User: The surface this nanobody covers on its target, a PqqD family protein, is mostly helical, with hydrophobic side chains bordered by charged ones.

Target sequence: MFMGYDIISKKPLKSPNLKIIDHIGTFYGTVNGEKLWEVDKVAWEILKMCDGEKTVDQIIWGVSKKFQIDMEEIKPIVLAVVDELKRIDFVDLLD

Starting nanobody: QVQLVESGGGLVQPGRSLRLSCAASGYISSFSRMAWYRQAPGKQRELVASIYGEDITYYADSVKGRFTISRDNGKNTVYLQMNSLKPEDTAVYYCNVGFGSYWGQGTQVTVSS

Predicted complex (target, then binder):
């Protein structure tokens, strides 16, 4: 269970094993070469910000600005995407 | 390469309900944003509701509690259930997919006594 406070201050870092594959305009990610996960537009923008230095809070601001979507709408989306990226081992959450 | 077709608009009396549908042709990601916007005469287009993935929803304050956004299995169709309609809900309603990438042609909703 991730609480908003608990995850929002973490610093996601892309796994060194993450590979991104462009297949006919659709991006896919994998860390093991066997399971492919579709990476949609917002997940891709989040992954580009997962540098181990930006907090999730900062990523939320960046995505809101990039897509011109109100913080109240985009915040739960970014939290859900980051949680999913952690679950599938695409990112680690650093302190 | 996604085409969107809205339906379900019309003329109804205040207090009645309508259900809008937006059918997408082409591939829609499991984690995609689908949204309804509306534009009343003389006003800017405004967000009404959005859904991301299966259940992350957002509603404009003016419709919260009255409107419900949902999507079907397969995620190719998004719906807007509009209950307790008011004259101020009169607008052209637009379907939007892919964080602004694809727009439908719009469907007119008129709420009038």
């Amino acid at each position: 269970m991730f609480m908003g406070y608990d995850i929002i201050s973490k610093k996601p870092l892309k796994s060194p094993n993450l590979k991104i594959i462009d297949h006919i305009g659709t991006f896919y990610g994998t860390v093991n070469g066997e399971k492919l996960w579709e990476v949609d537009k917002v997940a891709w923008e989040i992954l580009k910000m997962c540098d181990g230095e930006k907090t999730v809070d900062q990523i939320i601001w960046g995505v809101s600005k990039k897509f011109q979507i109100d913080m109240e709408e985009i915040k739960p989306i970014v939290l859900a995407v980051v949680d999913e990226l952690k679950r599938i081992d695409f990112v680690d959450l650093l302190d | 390469q996604v085409q969107l077709v809205e339906s379900g608009g019309g003329l109804v009396q205040p207090g009645r309900s309508l259900r809008l549908s937006c059918a997408a042709s082409g591939y829609i990601s499991s984690f995609s944003r689908m949204a309804w916007y509306r534009q009343a005469p003389g006003k800017q287009r405004e967000l009404v509701a959005s859904i991301y993935g299966e259940d992350i929803t957002y509603y404009a304050d003016s419709v919260k509690g009255r409107f419900t956004i949902s999507r079907d299995n397969g995620k190719n169709t998004v719906y807007l259930q509009m209950n307790s309609l008011k004259p101020e809900d009169t607008a052209v309603y637009y379907c939007n997919v892919g964080f602004g990438s694809y727009w439908g042609q719009g469907t007119q909703v008129t709420v009038s006594s």

How do they meet?

Model: Each binding outcome and structure here is computed, and none is measured. Numbering is sequential along each chain, not by an antibody scheme.

In the nanobody's CDR1, Tyr27 and Ser29 hydrogen-bond to target Glu38, and Arg33 forms a salt bridge with target Glu73. From CDR2, Ser50 also bonds to Glu73, while Tyr52, Ile56 and Tyr58 lie against the target. CDR3 supplies Phe99 and Ser101. This design is the first running best.

User: What does Tyr52Leu/Phe99Leu do to the nanobody?

Model: Predicted binding is greatly reduced, with no reliable pose. Tyr52 covers target Val42, Ile77 and Val81, and Phe99 covers target Val42, Phe67 and Ile69. Shrinking both rings together may leave this hydrophobic patch underfilled.

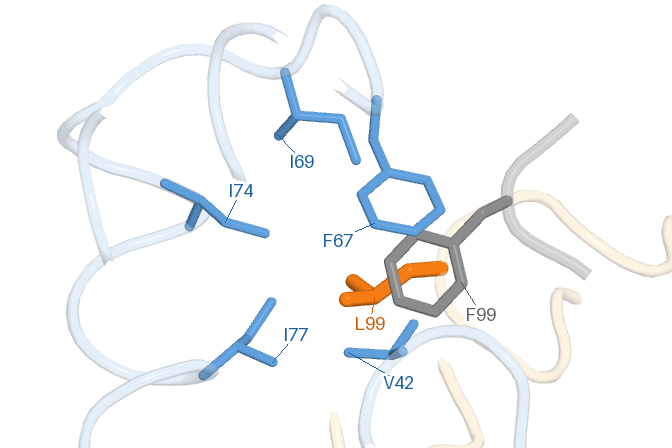
Phe99Leu near Val42, Phe67 and Ile69, with the old side chain gray, the new one orange and target residues blue. Only one of the repeated predictions is pictured each time, with dashes for its possible hydrogen bonds; some don't hold up in repeat predictions, and the text doesn't count them.

User: And Tyr58Arg/Ser101Ala?

Model: Predicted affinity is far lower, and the placement is uncertain. The variant gives up Tyr58's packing against target Glu72 and Glu73 and Ser101's hydrogen bond to target Lys41. Arginine's complementary charge apparently cannot compensate.

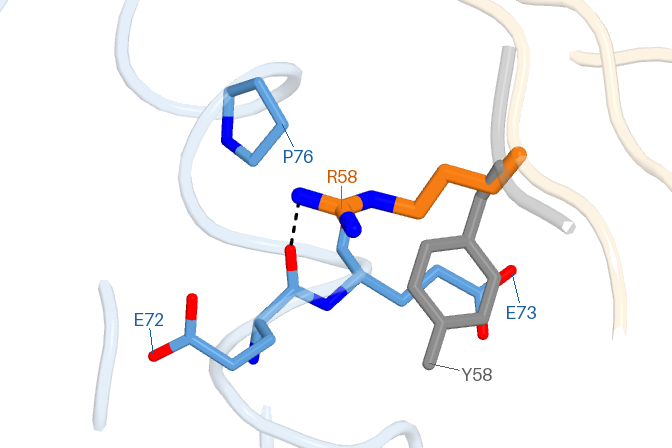
Tyr58Arg beside target Glu72, Glu73 and Pro76.

User: How about Phe31Tyr/Arg33Thr?

Model: The pair is predicted to be very harmful, leaving no dependable pose. Phe31 only grazes target Asp40, so suspicion falls on neutral threonine, which cannot replace Arg33's salt bridge to target Glu73.

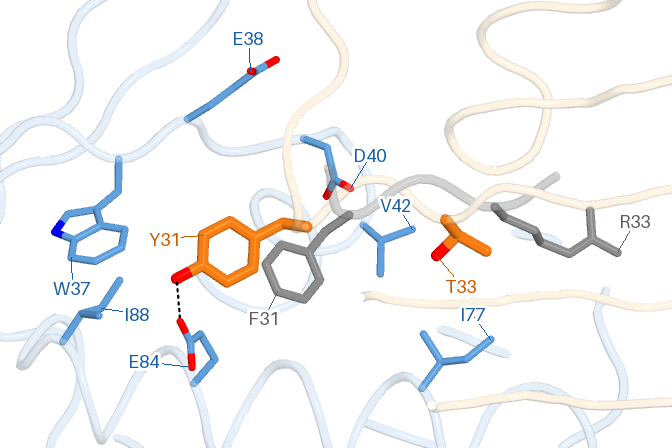
Phe31Tyr/Arg33Thr with target Trp37, Glu38, Asp40 and Val42.

User: What happens with Tyr58Ser/Ser101Tyr?

Model: It is predicted to impair binding severely, and no clear pose emerges. Serine offers little surface to target Glu72 and Glu73, while tyrosine may be too bulky beside target Lys41.

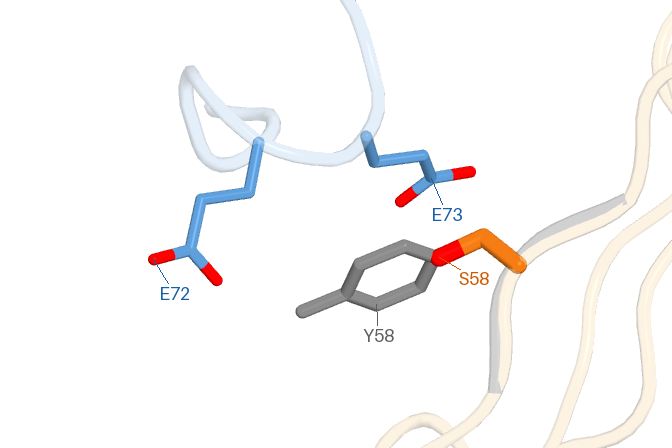
Tyr58Ser laid onto the earlier pose, by target Glu72 and Glu73.

User: And Tyr52Asn/Gly98Thr?

Model: Predicted binding is sharply reduced, without a trustworthy pose. Small, polar asparagine is a poor substitute for a ring against target Val42, Ile77 and Val81. Gly98 hardly reaches target Lys41, but replacing it could restrict CDR3's backbone.

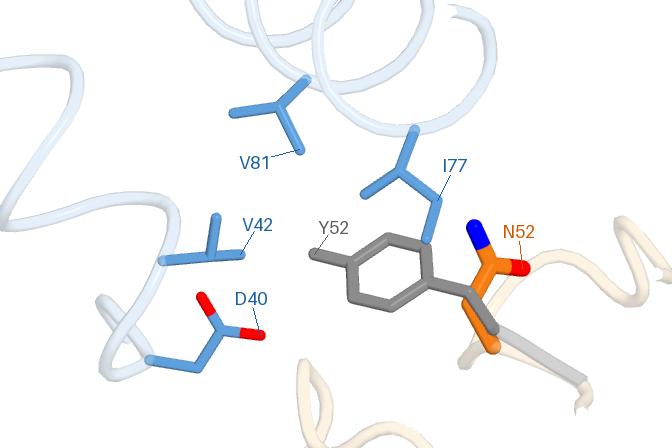
Tyr52Asn overlaid on the earlier pose, near target Val42, Ile77 and Val81.

User: What about Arg33Lys/Ser50Phe?

Model: Predicted affinity is much lower, and the complex is ill defined. Both original residues bond to target Glu73. Lysine keeps the charge but lacks arginine's forked hydrogen-bonding group, and phenylalanine has no hydroxyl to offer.

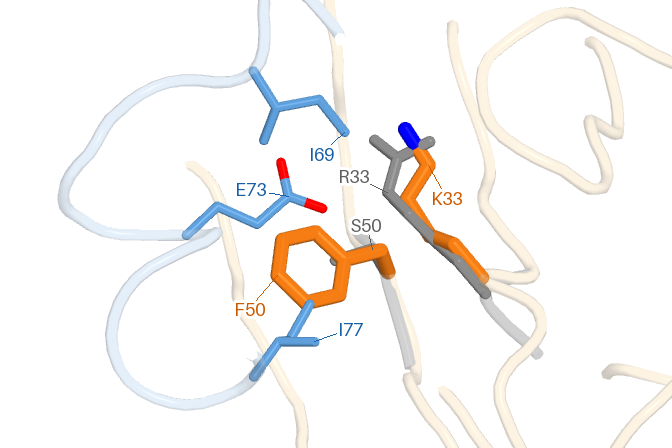
Arg33Lys/Ser50Phe placed on the earlier pose, with target Ile69, Glu73 and Ile77.

User: How does Ile56Leu/Gly100Asn fare?

Model: Predicted binding is improved, and this becomes the running best. Leu56 rests on target Pro76 and Ile77, as isoleucine does. Where Gly100 has no lasting contact, Asn100 hydrogen-bonds to the backbone of target Phe67. Framework Leu47 also gains contact with target Glu73, and Phe99 with target Ile74. The new bond may steady CDR3, although the mutations' effects are not separated.

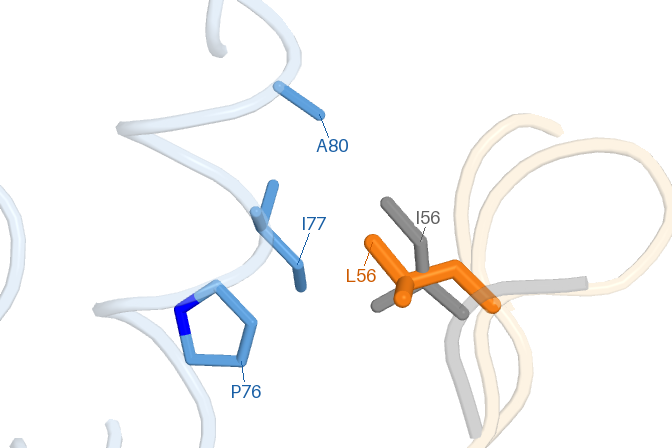
Ile56Leu against target Pro76, Ile77 and Ala80.

User: From there, what does Arg33Leu/Phe99Leu do?

Model: It is predicted to impair binding heavily, with the pose in doubt. Arg33 now leans on target Ile69 as well as pairing with Glu73. Leucine could supply hydrophobic contact but no charge, and the nanobody's neighboring Phe99 shrinks at the same time.

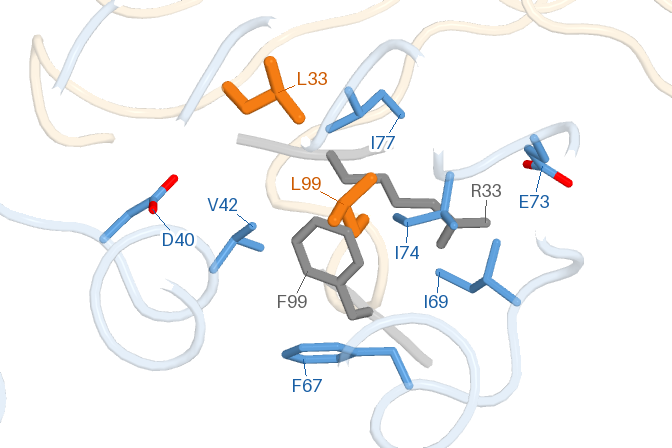
Arg33Leu/Phe99Leu with target Val42, Phe67, Ile69 and Glu73.

User: And Ser50Arg/Ser101Ala?

Model: Predicted affinity is lower, and the nanobody sits differently. Ser50's hydrogen bond to target Glu73 gives way to an Arg50 salt bridge with target Asp40. Position 101 trades a faint touch on target Lys41 for one on Trp37. Arginine may simply not fit the original arrangement.

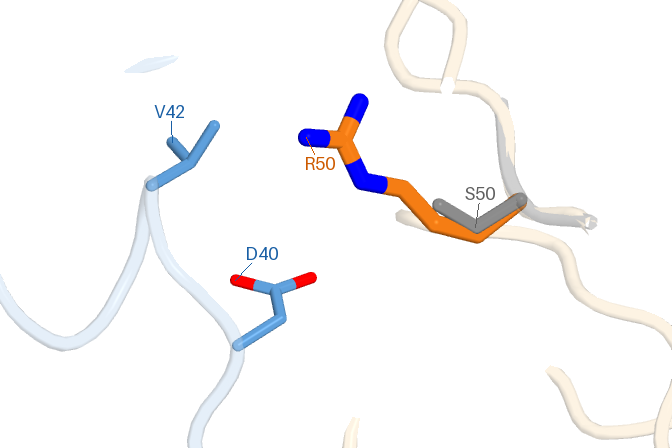
Ser50Arg near target Asp40 and Val42, with the old binder laid onto the new pose.

User: What about Ser32Phe/Phe99Tyr?

Model: This is predicted to be strongly harmful, and it yields no convincing pose. Ser32 sits against target Asp40, where a ring may crowd. Tyrosine could also push a hydroxyl among target Val42, Phe67, Ile69 and Ile74, which are all nonpolar.

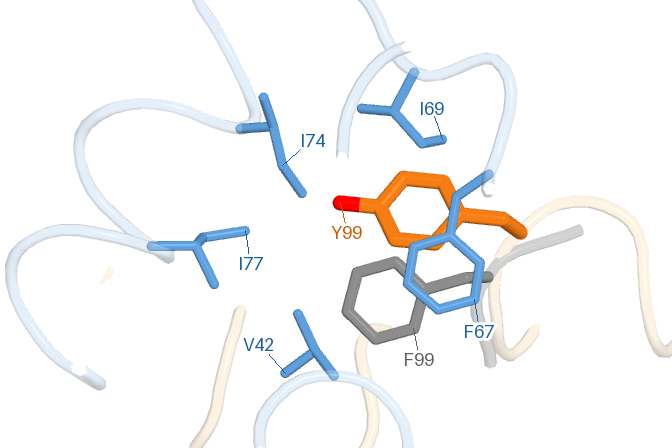
Phe99Tyr superimposed on the earlier pose, among target Val42, Phe67, Ile69 and Ile74.

User: How does Tyr52His/Leu56Val compare?

Model: Predicted binding is far below the running best's, with no settled pose. Tyr52 here hydrogen-bonds to target Asp40 while covering Val42, Ile77 and Val81, and histidine may be too short and polar for both jobs. Valine also has less reach toward target Pro76 and Ile77.

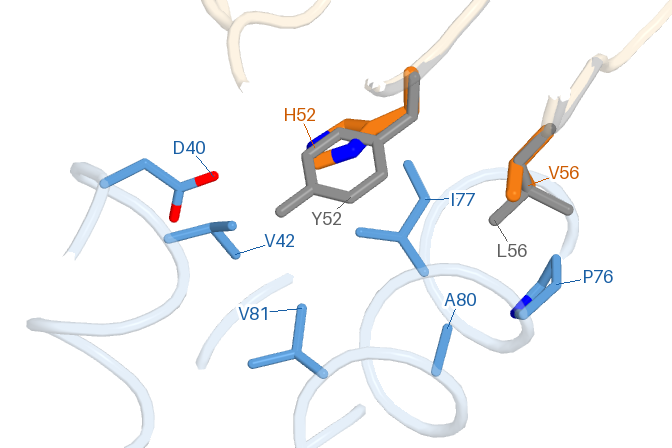
Tyr52His/Leu56Val on the earlier pose, with target Asp40, Val42, Pro76 and Ile77.

User: And Arg33Leu/Phe99Ile?

Model: Predicted affinity is again much lower, and the placement unreliable. Swapping the ring beside target Phe67 for isoleucine fares like swapping it for leucine. Both variants remove the charge facing target Glu73, a plausible shared cause.

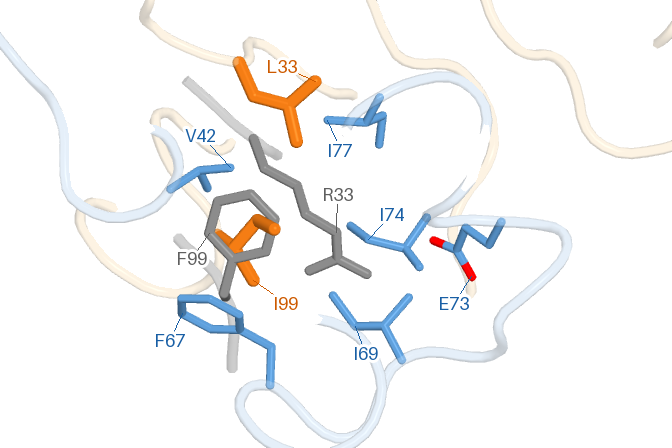
Arg33Leu/Phe99Ile near target Phe67, Ile69 and Glu73.

User: What does Arg33Leu/Leu56Ile give?

Model: Predicted binding is greatly reduced, with no credible pose. Isoleucine already fits against target Pro76 and Ile77 in the starting design, which points to the missing Arg33 salt bridge as the likelier problem.

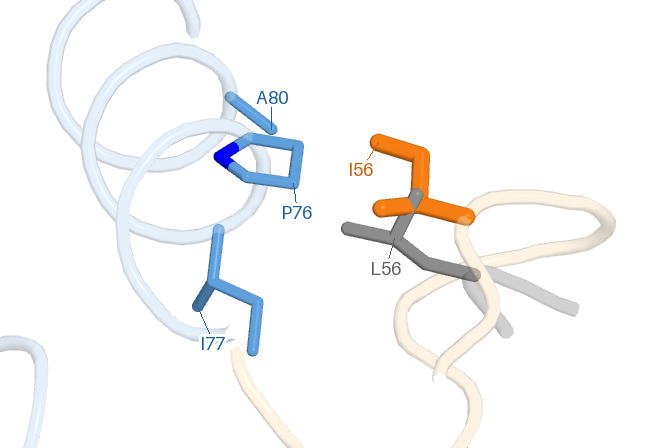
Leu56Ile beside target Pro76, Ile77 and Ala80.

User: What about Tyr27Phe/Ser29Thr?

Model: It is predicted to impair binding substantially. In the running best, both original residues just brush target Thr26, and Ser29 also brushes Glu38. Neither replacement keeps a consistent contact, and Tyr58 loses a hydrogen bond to target Glu72. These small changes do not readily explain so large a drop.

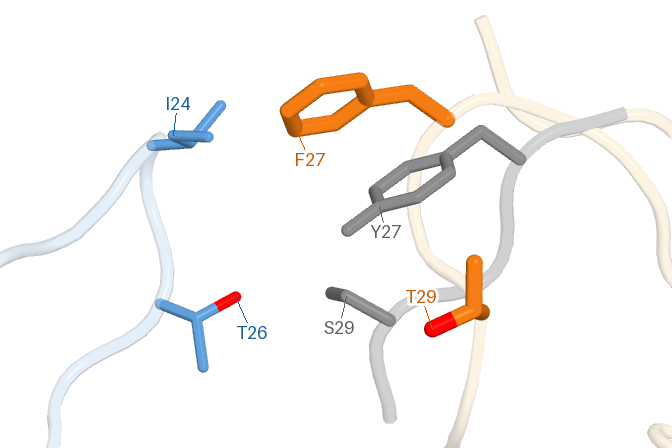
Tyr27Phe/Ser29Thr near target Ile24 and Thr26.

User: And Leu56Ile/Phe99Leu?

Model: Predicted affinity is higher, making this the running best. Leu99 keeps target Val42, Phe67 and Ile69, releases Ile74, and adds Lys41 and Glu45, whose carbon stems offer packing surface. Ile56 touches only target Pro76, and Tyr58's bond to target Glu72 is lost. Leu99 may fit better, though it is not isolated. Its earlier appearances remove Tyr52 or Arg33 too, which probably accounts for those losses.

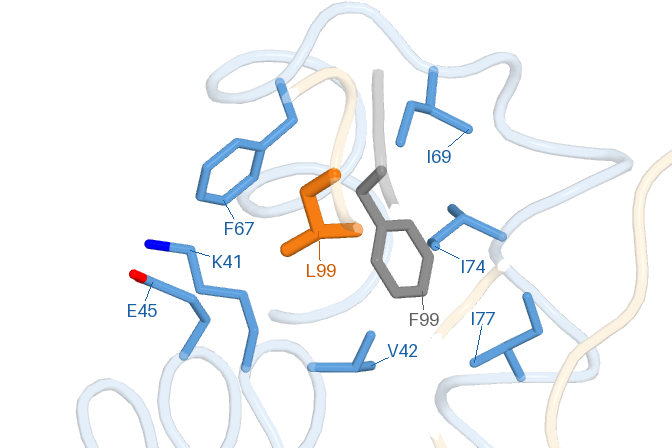
Phe99Leu among target Lys41, Val42, Glu45, Phe67 and Ile69.

User: From that design, what does Tyr52Ser/Asn100Glu do?

Model: The pair is predicted to be highly harmful, and the pose is unresolved. Serine cannot span target Asp40, Val42, Ile77 and Val81 as tyrosine does. Glutamate lacks the side-chain amide that probably makes Asn100's bond to target Phe67.

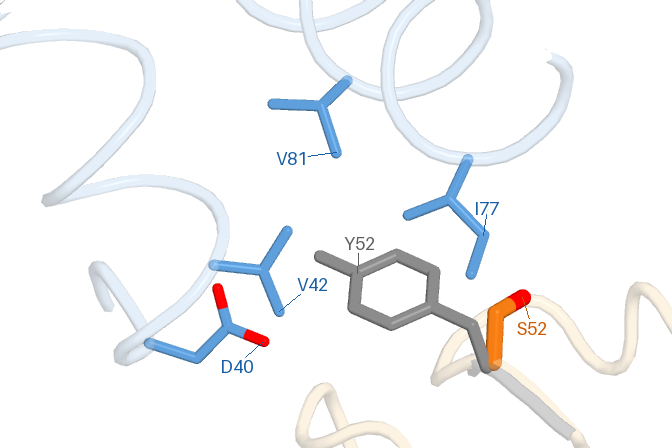
Tyr52Ser overlaid on the earlier pose, with target Asp40, Val42, Ile77 and Val81.

User: And Arg33Val/Leu99Ile?

Model: Predicted binding is steeply reduced, with no firm placement. Valine cannot form the salt bridge to target Glu73, and isoleucine, branching nearer the backbone, may fit less well against target Val42 and Phe67.

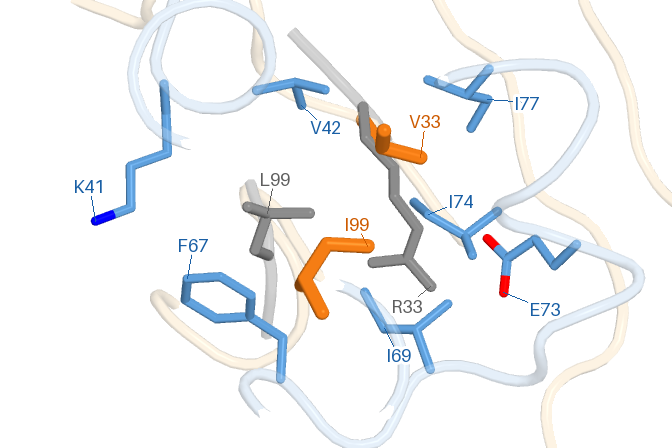
Arg33Val/Leu99Ile placed on the earlier pose, near target Val42, Phe67 and Glu73.

User: Which design is best overall?

Model: The Leu56Ile/Phe99Leu variant. Position 56 has reverted, so it differs from the start only by Phe99Leu/Gly100Asn. Its predicted affinity is far higher than the start's, though confidence in the modelled interface is moderate.

Final nanobody: QVQLVESGGGLVQPGRSLRLSCAASGYISSFSRMAWYRQAPGKQRELVASIYGEDITYYADSVKGRFTISRDNGKNTVYLQMNSLKPEDTAVYYCNVGLNSYWGQGTQVTVSS

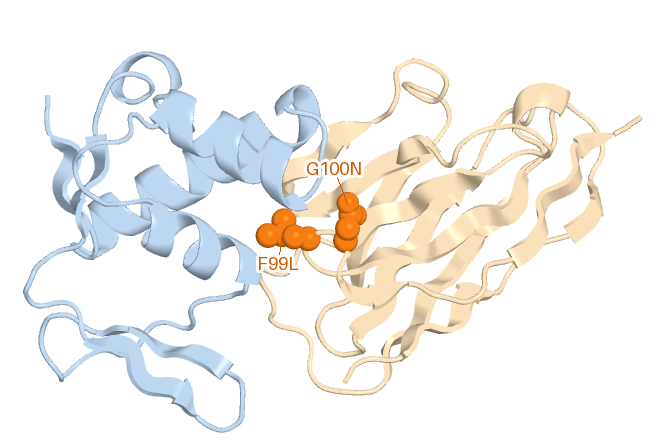
The whole final complex, with the target pale blue, the binder pale orange and side chains that differ from the start as orange spheres.

User: So what does this target want from a binder?

Model: The predictions favor arginine at binder position 33 and a small hydroxyl at 50, both engaging target Glu73. They favor tyrosine at 52, covering target Val42, Ile77 and Val81 while bonding to Asp40, and tyrosine at 58 against target Glu72 and Glu73. Position 99 suits a nonpolar side chain, with leucine in the best design, next to an asparagine at 100 that reaches target Phe67's backbone. Isoleucine or leucine serves at 56, by target Pro76, while Tyr27 and Ser29 provide hydrogen bonds to target Glu38.

The predictions argue against replacing Arg33, even with lysine, shrinking Tyr52 or Tyr58, or adding bulk at 32 or 50. Because every variant pairs two mutations, these preferences remain inferences.